The starting design is a nanobody (VHH) that rests all three CDR loops on a patch of strands and loops in its target, a bacterial oxaloacetate decarboxylase sequence. All structures and binding outcomes described here are computed, not measured.

Target: MVKVSDGGDISQLTAATPSSAPVQVAAPAGTGTPVTAPLAGTIWKVIVSEGQTVAAGDVLLILETMKMETEIRAAQAGTVRGIAVKSGDAVAVGDTLLTLA

Starting nanobody: QVQLVESGGGLVQAGGSLKVSCAASGRGFRYLYMAWFRQAPGKEREFVSGINYRGSTKYADSVKGRFTISRDNTKNTVSLQMDSLKPEDTAVYYCAAAYGGESMRVSESYFDYWGQGTQVTVSS

Backbone model:
């Protein structure tokens, strides 16, 4: 949106920043802990499947940043729910990747 | 992108042993579920054995106790040691892979990457 008007009053226009992530699938209410992206990057591979049981420290998916692979690991044991990303997706810091229930 | 190349096939007498190997190239071998399938002439390709990224193994009932699958993440290889071979083990053996695979599904449609196969012939 768009133009500075004439007419003597120039307001600072703040464009709404377009949201980057179009679709996020939230976990069912009252369940699970979201696993979020700690860094911006691209999803290289999702290692786990929906419904898979994991232990603390298990690799969930691989995030690629600046030609480096970063393993996203479970902070605690749980069941994988609501996988929200696939290989090739760009993610920003804080984007929900999946939920552990 | 993963490329798989099998080796080690050959002719062996019944009761003998043979080891086939699969070399993988590409990214993330340590995250692959690797499996062996085989296809005898005129038959459908069937699951033989698999080893997931955590090292868990699965075997078809027809080979349990005779075949041993293993992986070497430093050499990016998976091997199948085949002991007590029988003529019905005669087939082309294929290496297959997919990322993830905790559940160790055995359907060939699950696997994204395939080798060209290596012939194993067991004579009576």
């Amino acid at each position: 949106m768009v133009k500075v008007s004439d007419g003597g009053d120039i307001s600072q226009l703040t464009a709404a920043t377009p949201s980057s992530a179009p679709v996020q699938v939230a976990a069912p209410a009252g369940t699970g802990t979201p696993v979020t992206a700690p860094l911006a990057g691209t999803i290289w591979k999702v290692i786990v499947s929906e419904g898979q049981t994991v232990a603390a420290g298990d690799v969930l998916l691989i995030l690629e940043t600046m030609k480096m692979e970063t393993e996203i690991r479970a902070a605690q044991a749980g069941t994988v729910r609501g996988i929200a990303v696939k290989s090739g997706d760009a993610v920003a810091v804080g984007d929900t990747l999946l939920t552990l229930a | 992108q993963v490329q798989l190349v099998e080796s080690g096939g050959g002719l062996v007498q019944a009761g003998g042993s043979l080891k086939v190997s699969c070399a993988a190239s590409g990214r993330g071998f340590r995250y692959l579920y690797m499996a062996w399938f085989r296809q005898a002439p005129g038959k459908e390709r069937e699951f033989v054995s698999g080893i997931n990224y955590r090292g868990s193994t699965k075997y078809a009932d027809s080979v349990k106790g005779r075949f041993t699958i293993s992986r070497d993440n430093t050499k990016n290889t998976v091997s199948l040691q085949m002991d007590s071979l029988k003529p019905e083990d005669t087939a082309v053996y294929y290496c297959a892979a997919a990322y993830g695979g905790e559940s160790m599904r055995v359907s060939e449609s699950y696997f994204d990457y395939w080798g060209q196969g290596t012939q194993v012939t067991v004579s009576s």

Numbering runs sequentially along each chain and follows no antibody scheme; residues belong to the nanobody unless assigned to the target. In CDR1, Arg27 lies against target Trp44 and forms salt bridges with target Glu64 and Glu69, while Tyr31 contacts target Ile47 and Ile62 and hydrogen-bonds to target Glu71. In CDR2, Tyr53 meets target Ile47 and hydrogen-bonds to target Gln52, and Arg54 pairs with target Asp58. In CDR3, Tyr99 covers target Trp44 and Lys45, and Glu102 rests on target Gln52. This design is the initial baseline, the best so far, from which each candidate is made.

Due to Arg54 to Lys and Glu102 to Arg, the predicted interaction is severely undermined. The candidate has no reliable docked position, so the fate of the salt bridge to target Asp58 and the contact with target Gln52 is unknown. The former contacts do not explain so large a loss.

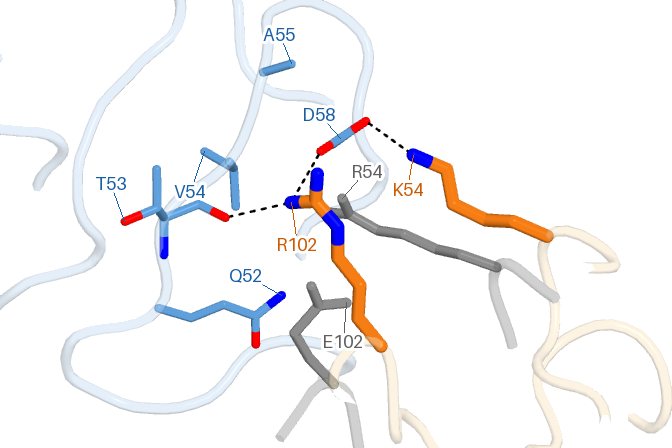
Glu102 to Arg and Arg54 to Lys near target Gln52 and Asp58, with old side chains gray, new ones orange and target residues blue. These views use one predicted model apiece and draw its polar contacts as dashes; the discussion ignores those that don't recur across predictions.

Tyr31 to Ile with Tyr99 to Arg amounts to a major predicted setback, leaving the binding mode uncertain. Isoleucine cannot supply the hydrogen bond to target Glu71, and arginine would bring positive charge toward target Lys45. Either could be responsible.

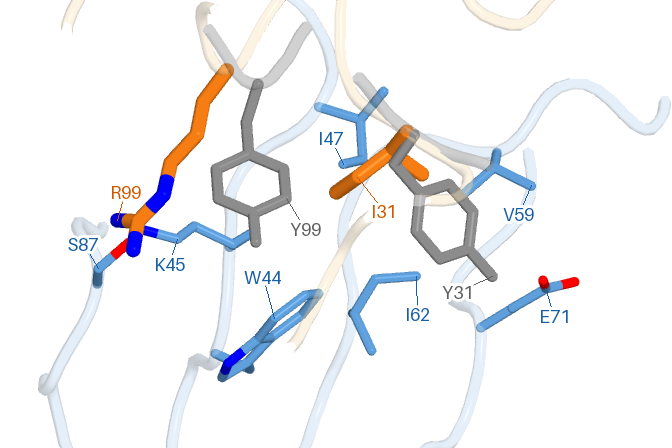
Tyr31 to Ile and Tyr99 to Arg, overlaid on the baseline pose, near target Trp44, Lys45, Ile47 and Glu71.

Versus the baseline, the candidate with Arg54 to Lys, Gly101 to Ser and Met104 to Gly is predicted to bind better. Lys54 keeps the salt bridge to target Asp58, and position 104 stays off the target. Where Gly101 had no stable contact, Ser101 nestles against target Ile47, hydrogen-bonds to its backbone through both main chain and side chain, and also bonds to target Gln52. Tyr53 gives up its contacts with those residues. The serine is the likeliest source of the gain, though it is not tested alone. All three substitutions enter the baseline.

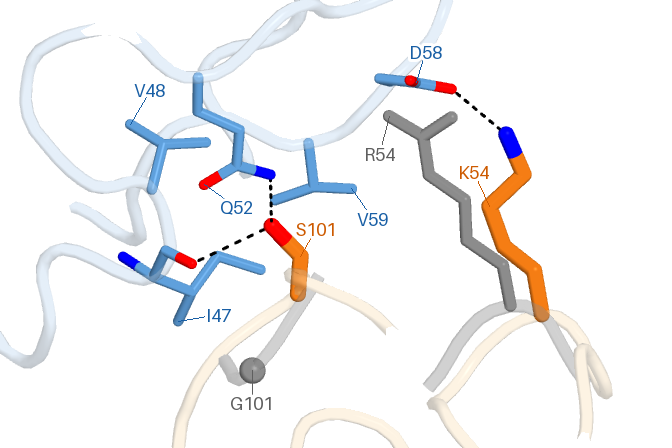
Gly101 to Ser and Arg54 to Lys, with the old binder overlaid on the new pose, near target Ile47, Gln52 and Asp58.

Swapping in Arg27 to Thr, Tyr99 to Ile, Ser101 to Asp and Arg105 to Lys is expected to leave a far weaker binder, and no dependable pose emerges. Threonine lacks the reach and charge to pair with target Glu64 and Glu69, isoleucine removes the ring beside target Trp44, and aspartate cannot donate the serine's side-chain hydrogen bond. Arg105 only grazed target Ser49.

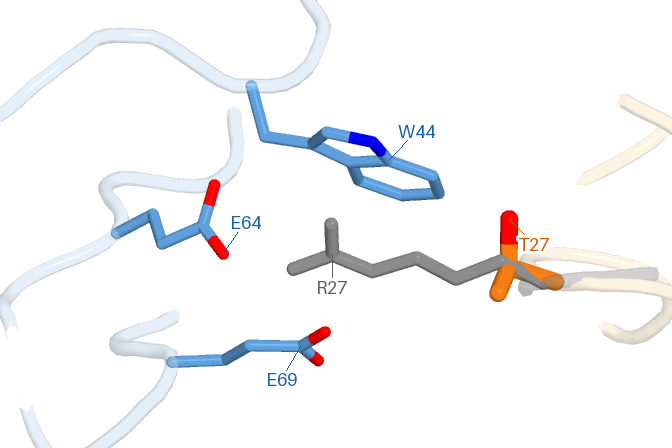
Arg27 to Thr, overlaid on the baseline pose, near target Trp44, Glu64 and Glu69.

Due to Gly100 to Lys and Glu102 to Arg, the modelled interaction is reinforced. Lys100, like the glycine, only brushes target Ile47. Arg102 stays against target Gln52 and adds a hydrogen bond to the backbone of target Glu50. Elsewhere, Arg30 gains a salt bridge to target Glu69, and Tyr53 contacts target Val59 and bonds to its backbone, while Tyr31 leaves that valine. Both substitutions are kept. Lys54 and Arg102 fared badly together in the first candidate, so their effect seems to depend on the surrounding CDR3 sequence.

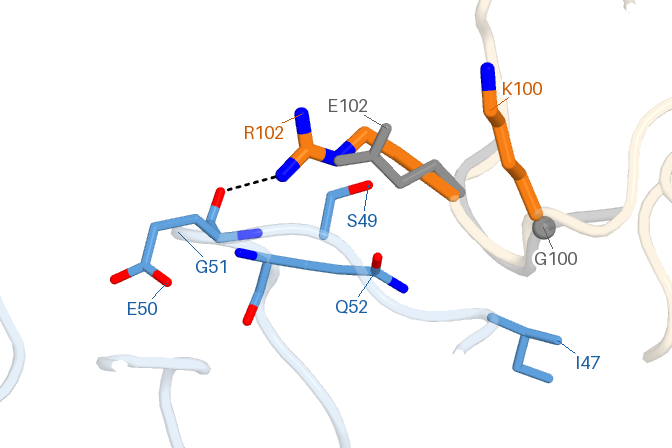
Glu102 to Arg and Gly100 to Lys near target Ile47, Glu50 and Gln52.

The predicted result of Lys100 to Gly, Ser101 to Gln and Arg102 to Phe is a large setback. The complex is not modelled with confidence. Glutamine may be too long for the serine's place beside target Ile47, and a phenylalanine side chain cannot hydrogen-bond to target Glu50.

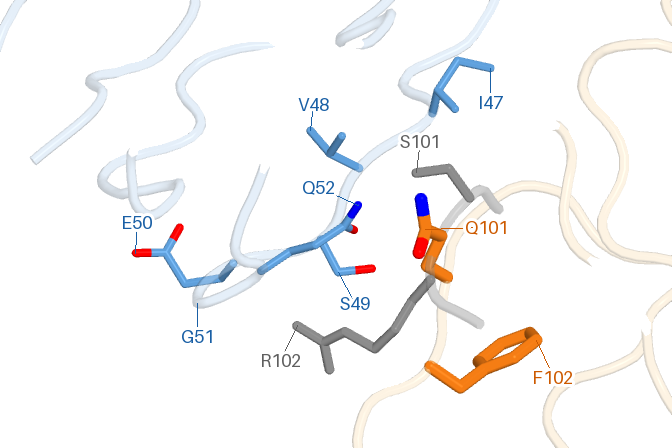
Ser101 to Gln and Arg102 to Phe near target Ile47, Glu50 and Gln52.

Against the baseline, Lys54 to Arg, Lys100 to Gly and Ser101 to Tyr give much poorer predicted binding, without a settled pose. Arg54 paired with target Asp58 in the starting design, so suspicion falls more on CDR3, where a bulky ring could push the main chain away from target Ile47.

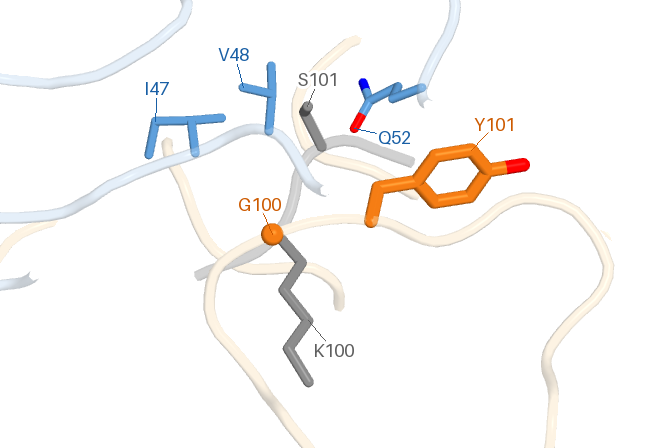
Ser101 to Tyr and Lys100 to Gly near target Ile47, Val48 and Gln52.

Introducing Arg27 to Tyr, Tyr31 to Leu and Tyr99 to Leu is expected to make the nanobody a much weaker binder. Its placement becomes uncertain. All three original residues touch target Trp44 in the baseline, and the replacements also remove the groups that bond to target Glu64, Glu69 and Glu71. Hydrophobic bulk alone seems insufficient here.

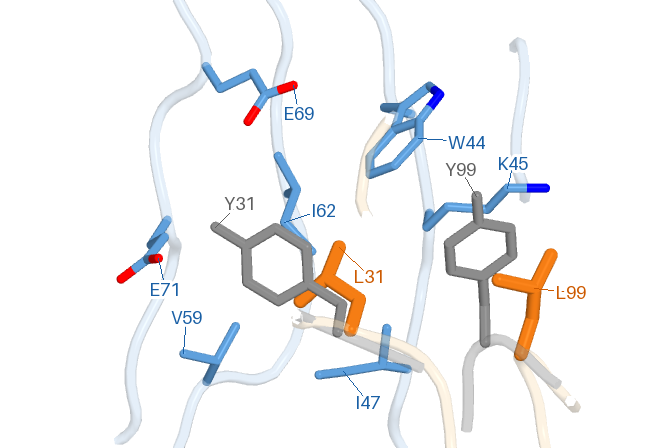
Tyr31 to Leu and Tyr99 to Leu, overlaid on the baseline pose, near target Trp44, Lys45, Ile62 and Glu71.

With Gly28 to Asp and Tyr33 to Leu, the computed interaction is badly undermined and no convincing pose remains. Gly28 merely skimmed target Trp44 and Tyr33 had no lasting contact, so direct contacts explain little. Repulsion from target Glu69 or a reshaped CDR1 is possible.

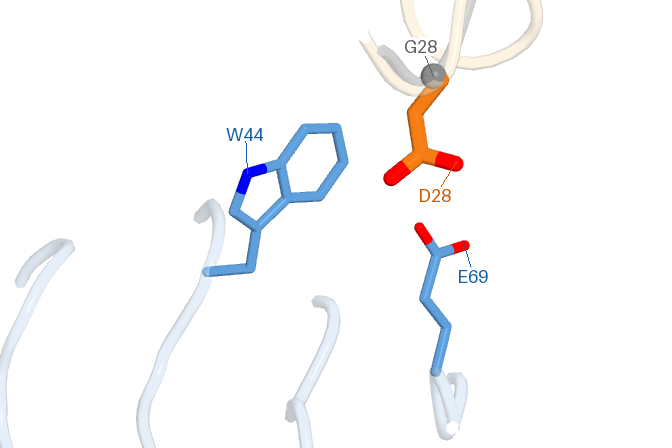
Gly28 to Asp, overlaid on the baseline pose, near target Trp44 and Glu69.

Ser56 to Asp, Tyr99 to Phe and Lys100 to Gly add up to a steep predicted setback. Local contacts hardly change: Asp56 stays clear of the target, Phe99 still covers target Trp44 and Lys45, and Gly100 grazes target Ile47. However, Arg30 loses its salt bridge to target Glu69, and Ser101 loses its packing on target Ile47 and its side-chain bond to that backbone. A more flexible glycine may loosen the neighboring serine.

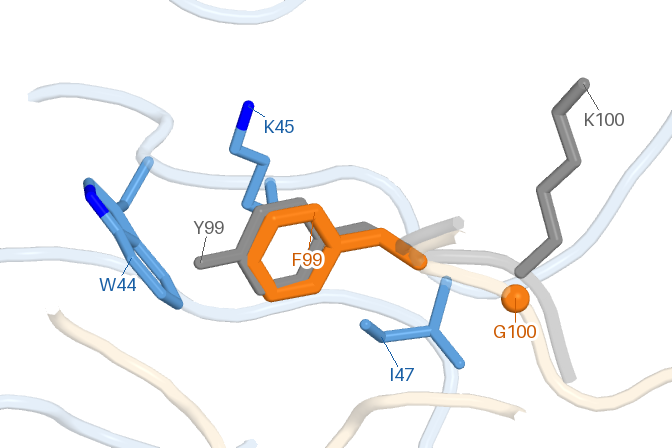
Tyr99 to Phe and Lys100 to Gly near target Trp44, Lys45 and Ile47.

Compared with the baseline, Arg30 to Met, Tyr31 to Phe, Lys100 to Tyr and Arg102 to Glu are predicted to bind far worse, in no well-defined orientation. The set removes the charge that paired with target Glu69 and the hydroxyl that bonded to target Glu71, and puts an acid near target Glu50. Together these probably suit the acidic surface poorly.

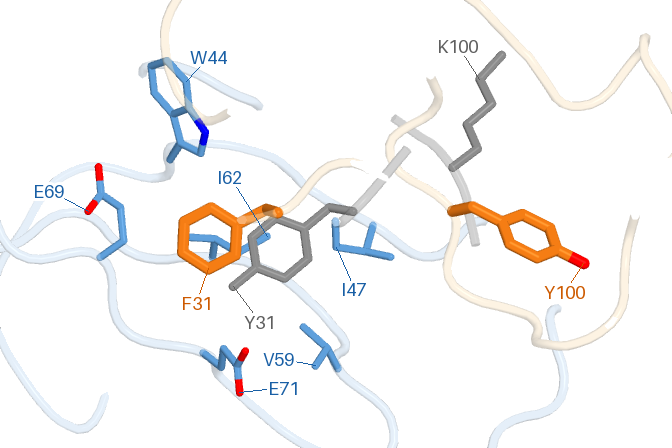
Tyr31 to Phe and Lys100 to Tyr near target Trp44, Ile47, Ile62 and Glu71.

Swapping in Tyr53 to Arg, Lys100 to Ser and Arg102 to Phe leaves a far weaker predicted binder that cannot be docked reliably. The ring that lay on target Val59 is gone, as is the side chain that bonded to target Glu50. Their effects cannot be separated from that of replacing Lys100.

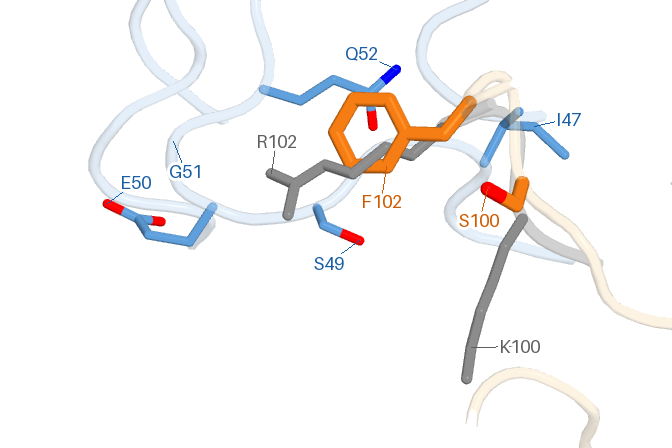
Arg102 to Phe and Lys100 to Ser near target Ile47, Glu50 and Gln52.

Owing to Gly28 to Leu, Tyr31 to His, Tyr99 to Trp and Arg102 to Tyr, the predicted interaction is greatly undermined, and the pose is unresolved. Histidine may fall short of target Glu71, while leucine and tryptophan could crowd target Trp44. Keeping rings at 31 and 99 is not enough in this combination.

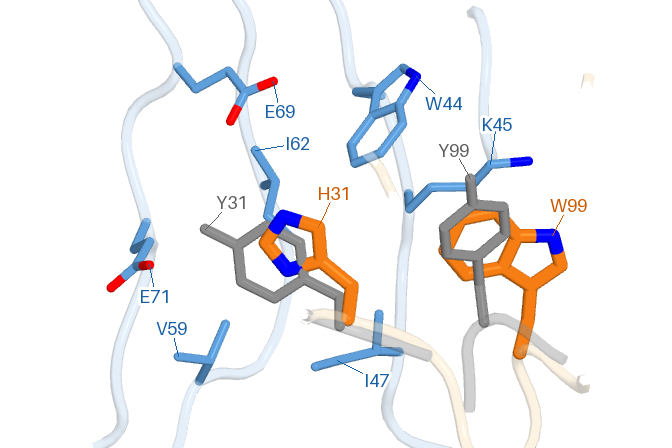
Tyr31 to His and Tyr99 to Trp, overlaid on the baseline pose, near target Trp44, Lys45 and Glu71.

Arg27 to Leu, Gly28 to Leu, Tyr31 to Leu and Arg102 to Thr make for a severe computed setback. No trustworthy complex results. The leucines strip CDR1 of the side chains that bond to target Glu64, Glu69 and Glu71, plausibly leaving those acids without partners, and threonine is probably too short to reach target Glu50.

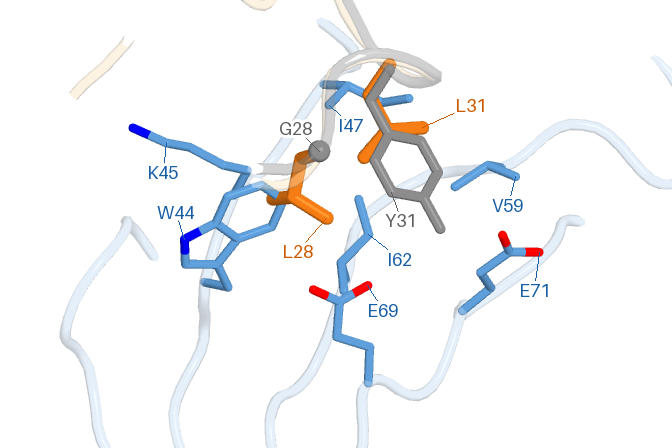
Tyr31 to Leu and Gly28 to Leu, overlaid on the baseline pose, near target Trp44, Glu69 and Glu71.

Relative to the baseline, Lys54 to Arg, Ser101 to Gly and Arg102 to Tyr are expected to bind much worse, with an indeterminate pose. Position 101 reverts to the residue that made no stable contact in the starting design. Losing the serine's hold on target Ile47 and Gln52 is a reasonable, but unisolated, explanation.

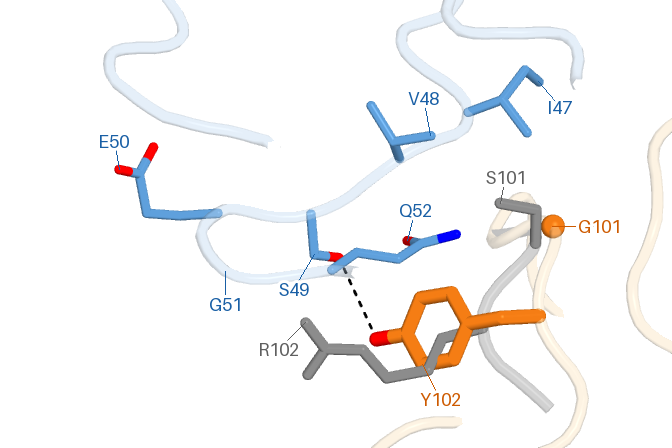
Arg102 to Tyr and Ser101 to Gly near target Ile47, Glu50 and Gln52.

Bringing in Met34 to Ile, Ser56 to Asp, Tyr99 to Phe and Arg102 to Tyr yields a stronger predicted binder. Positions 34 and 56 remain off the target, and Phe99 preserves the contact with target Trp44 and Lys45. Tyr102 forfeits the bond to target Glu50 and only skims target Ile47 and Gln52, while Tyr53 regains target Ile47. These contacts do not clearly account for the gain. Asp56 and Phe99 previously fared badly alongside Gly100, which hints that Lys100 matters, although positions 34 and 102 also differ. All four substitutions join the baseline.

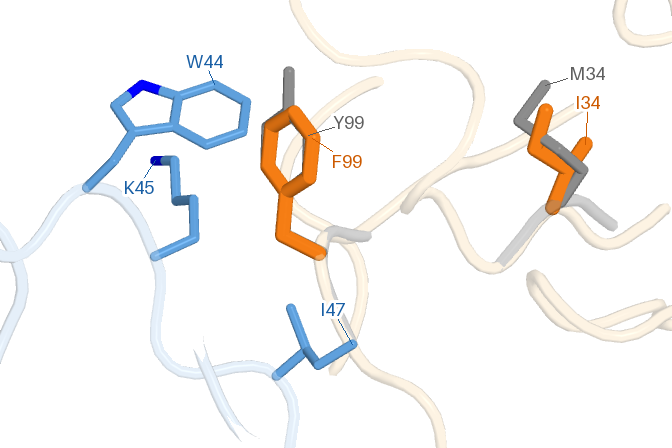
Tyr99 to Phe and Met34 to Ile, shown with target Trp44, Lys45 and Ile47.

Due to Arg27 to Lys and Ser101 to Ala, the modelled interaction is sharply undermined. Lys27 retains the contact with target Trp44 and the salt bridges to target Glu64 and Glu69. Ala101 keeps its packing and main-chain bond with target Ile47, but loses the side-chain bonds to that backbone and to target Gln52. The missing hydroxyl is the more evident cause, though the lysine may contribute.

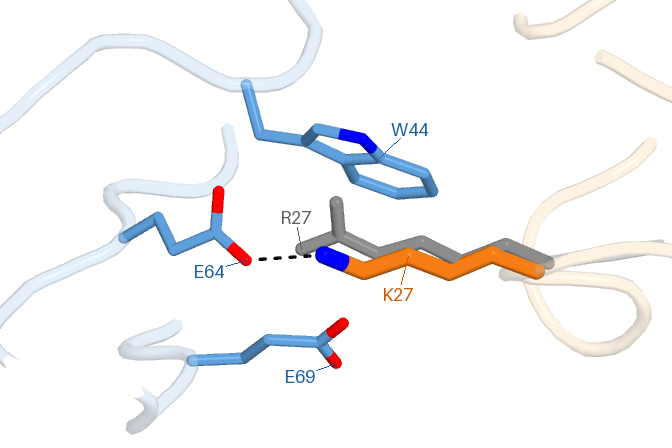
Arg27 to Lys near target Trp44, Glu64 and Glu69.

The best design overall is the baseline carrying Ile34, Lys54, Asp56, Phe99, Lys100, Ser101, Tyr102 and Gly104. It is predicted to bind far better than the starting design, with a confidently modelled interface.

Final nanobody: QVQLVESGGGLVQAGGSLKVSCAASGRGFRYLYIAWFRQAPGKEREFVSGINYKGDTKYADSVKGRFTISRDNTKNTVSLQMDSLKPEDTAVYYCAAAFKSYSGRVSESYFDYWGQGTQVTVSS

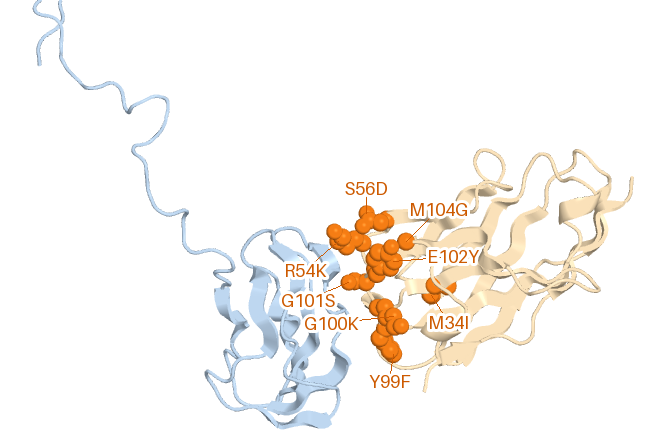
The whole final complex, with the target pale blue, the nanobody pale orange and side chains that differ from the start as orange spheres.

For this target, the predictions favor aromatic packing around target Trp44, Ile47 and Ile62, bordered by positive charges that meet its acidic residues. Position 27 suits arginine, which spans target Trp44, Glu64 and Glu69, and position 31 suits tyrosine, whose hydroxyl reaches target Glu71. Tyr53 covers target Ile47 and Val59, and a basic residue at 54, preferably lysine, pairs with target Asp58. Position 99 takes phenylalanine or tyrosine over target Trp44 and Lys45. Position 101 calls for serine, small enough to approach the backbone of target Ile47 and able to hydrogen-bond to it and to target Gln52. Lysine at 100 is favored despite its slight contact, whereas 102 accepts arginine or tyrosine depending on context.

The predictions disfavor replacing Arg27, Tyr31, Lys100 or Ser101, adding a side chain at Gly28, and placing an aliphatic, charged or larger residue at 99. Every candidate combines substitutions, so these preferences are inferred from recurring patterns and are not established for any single position.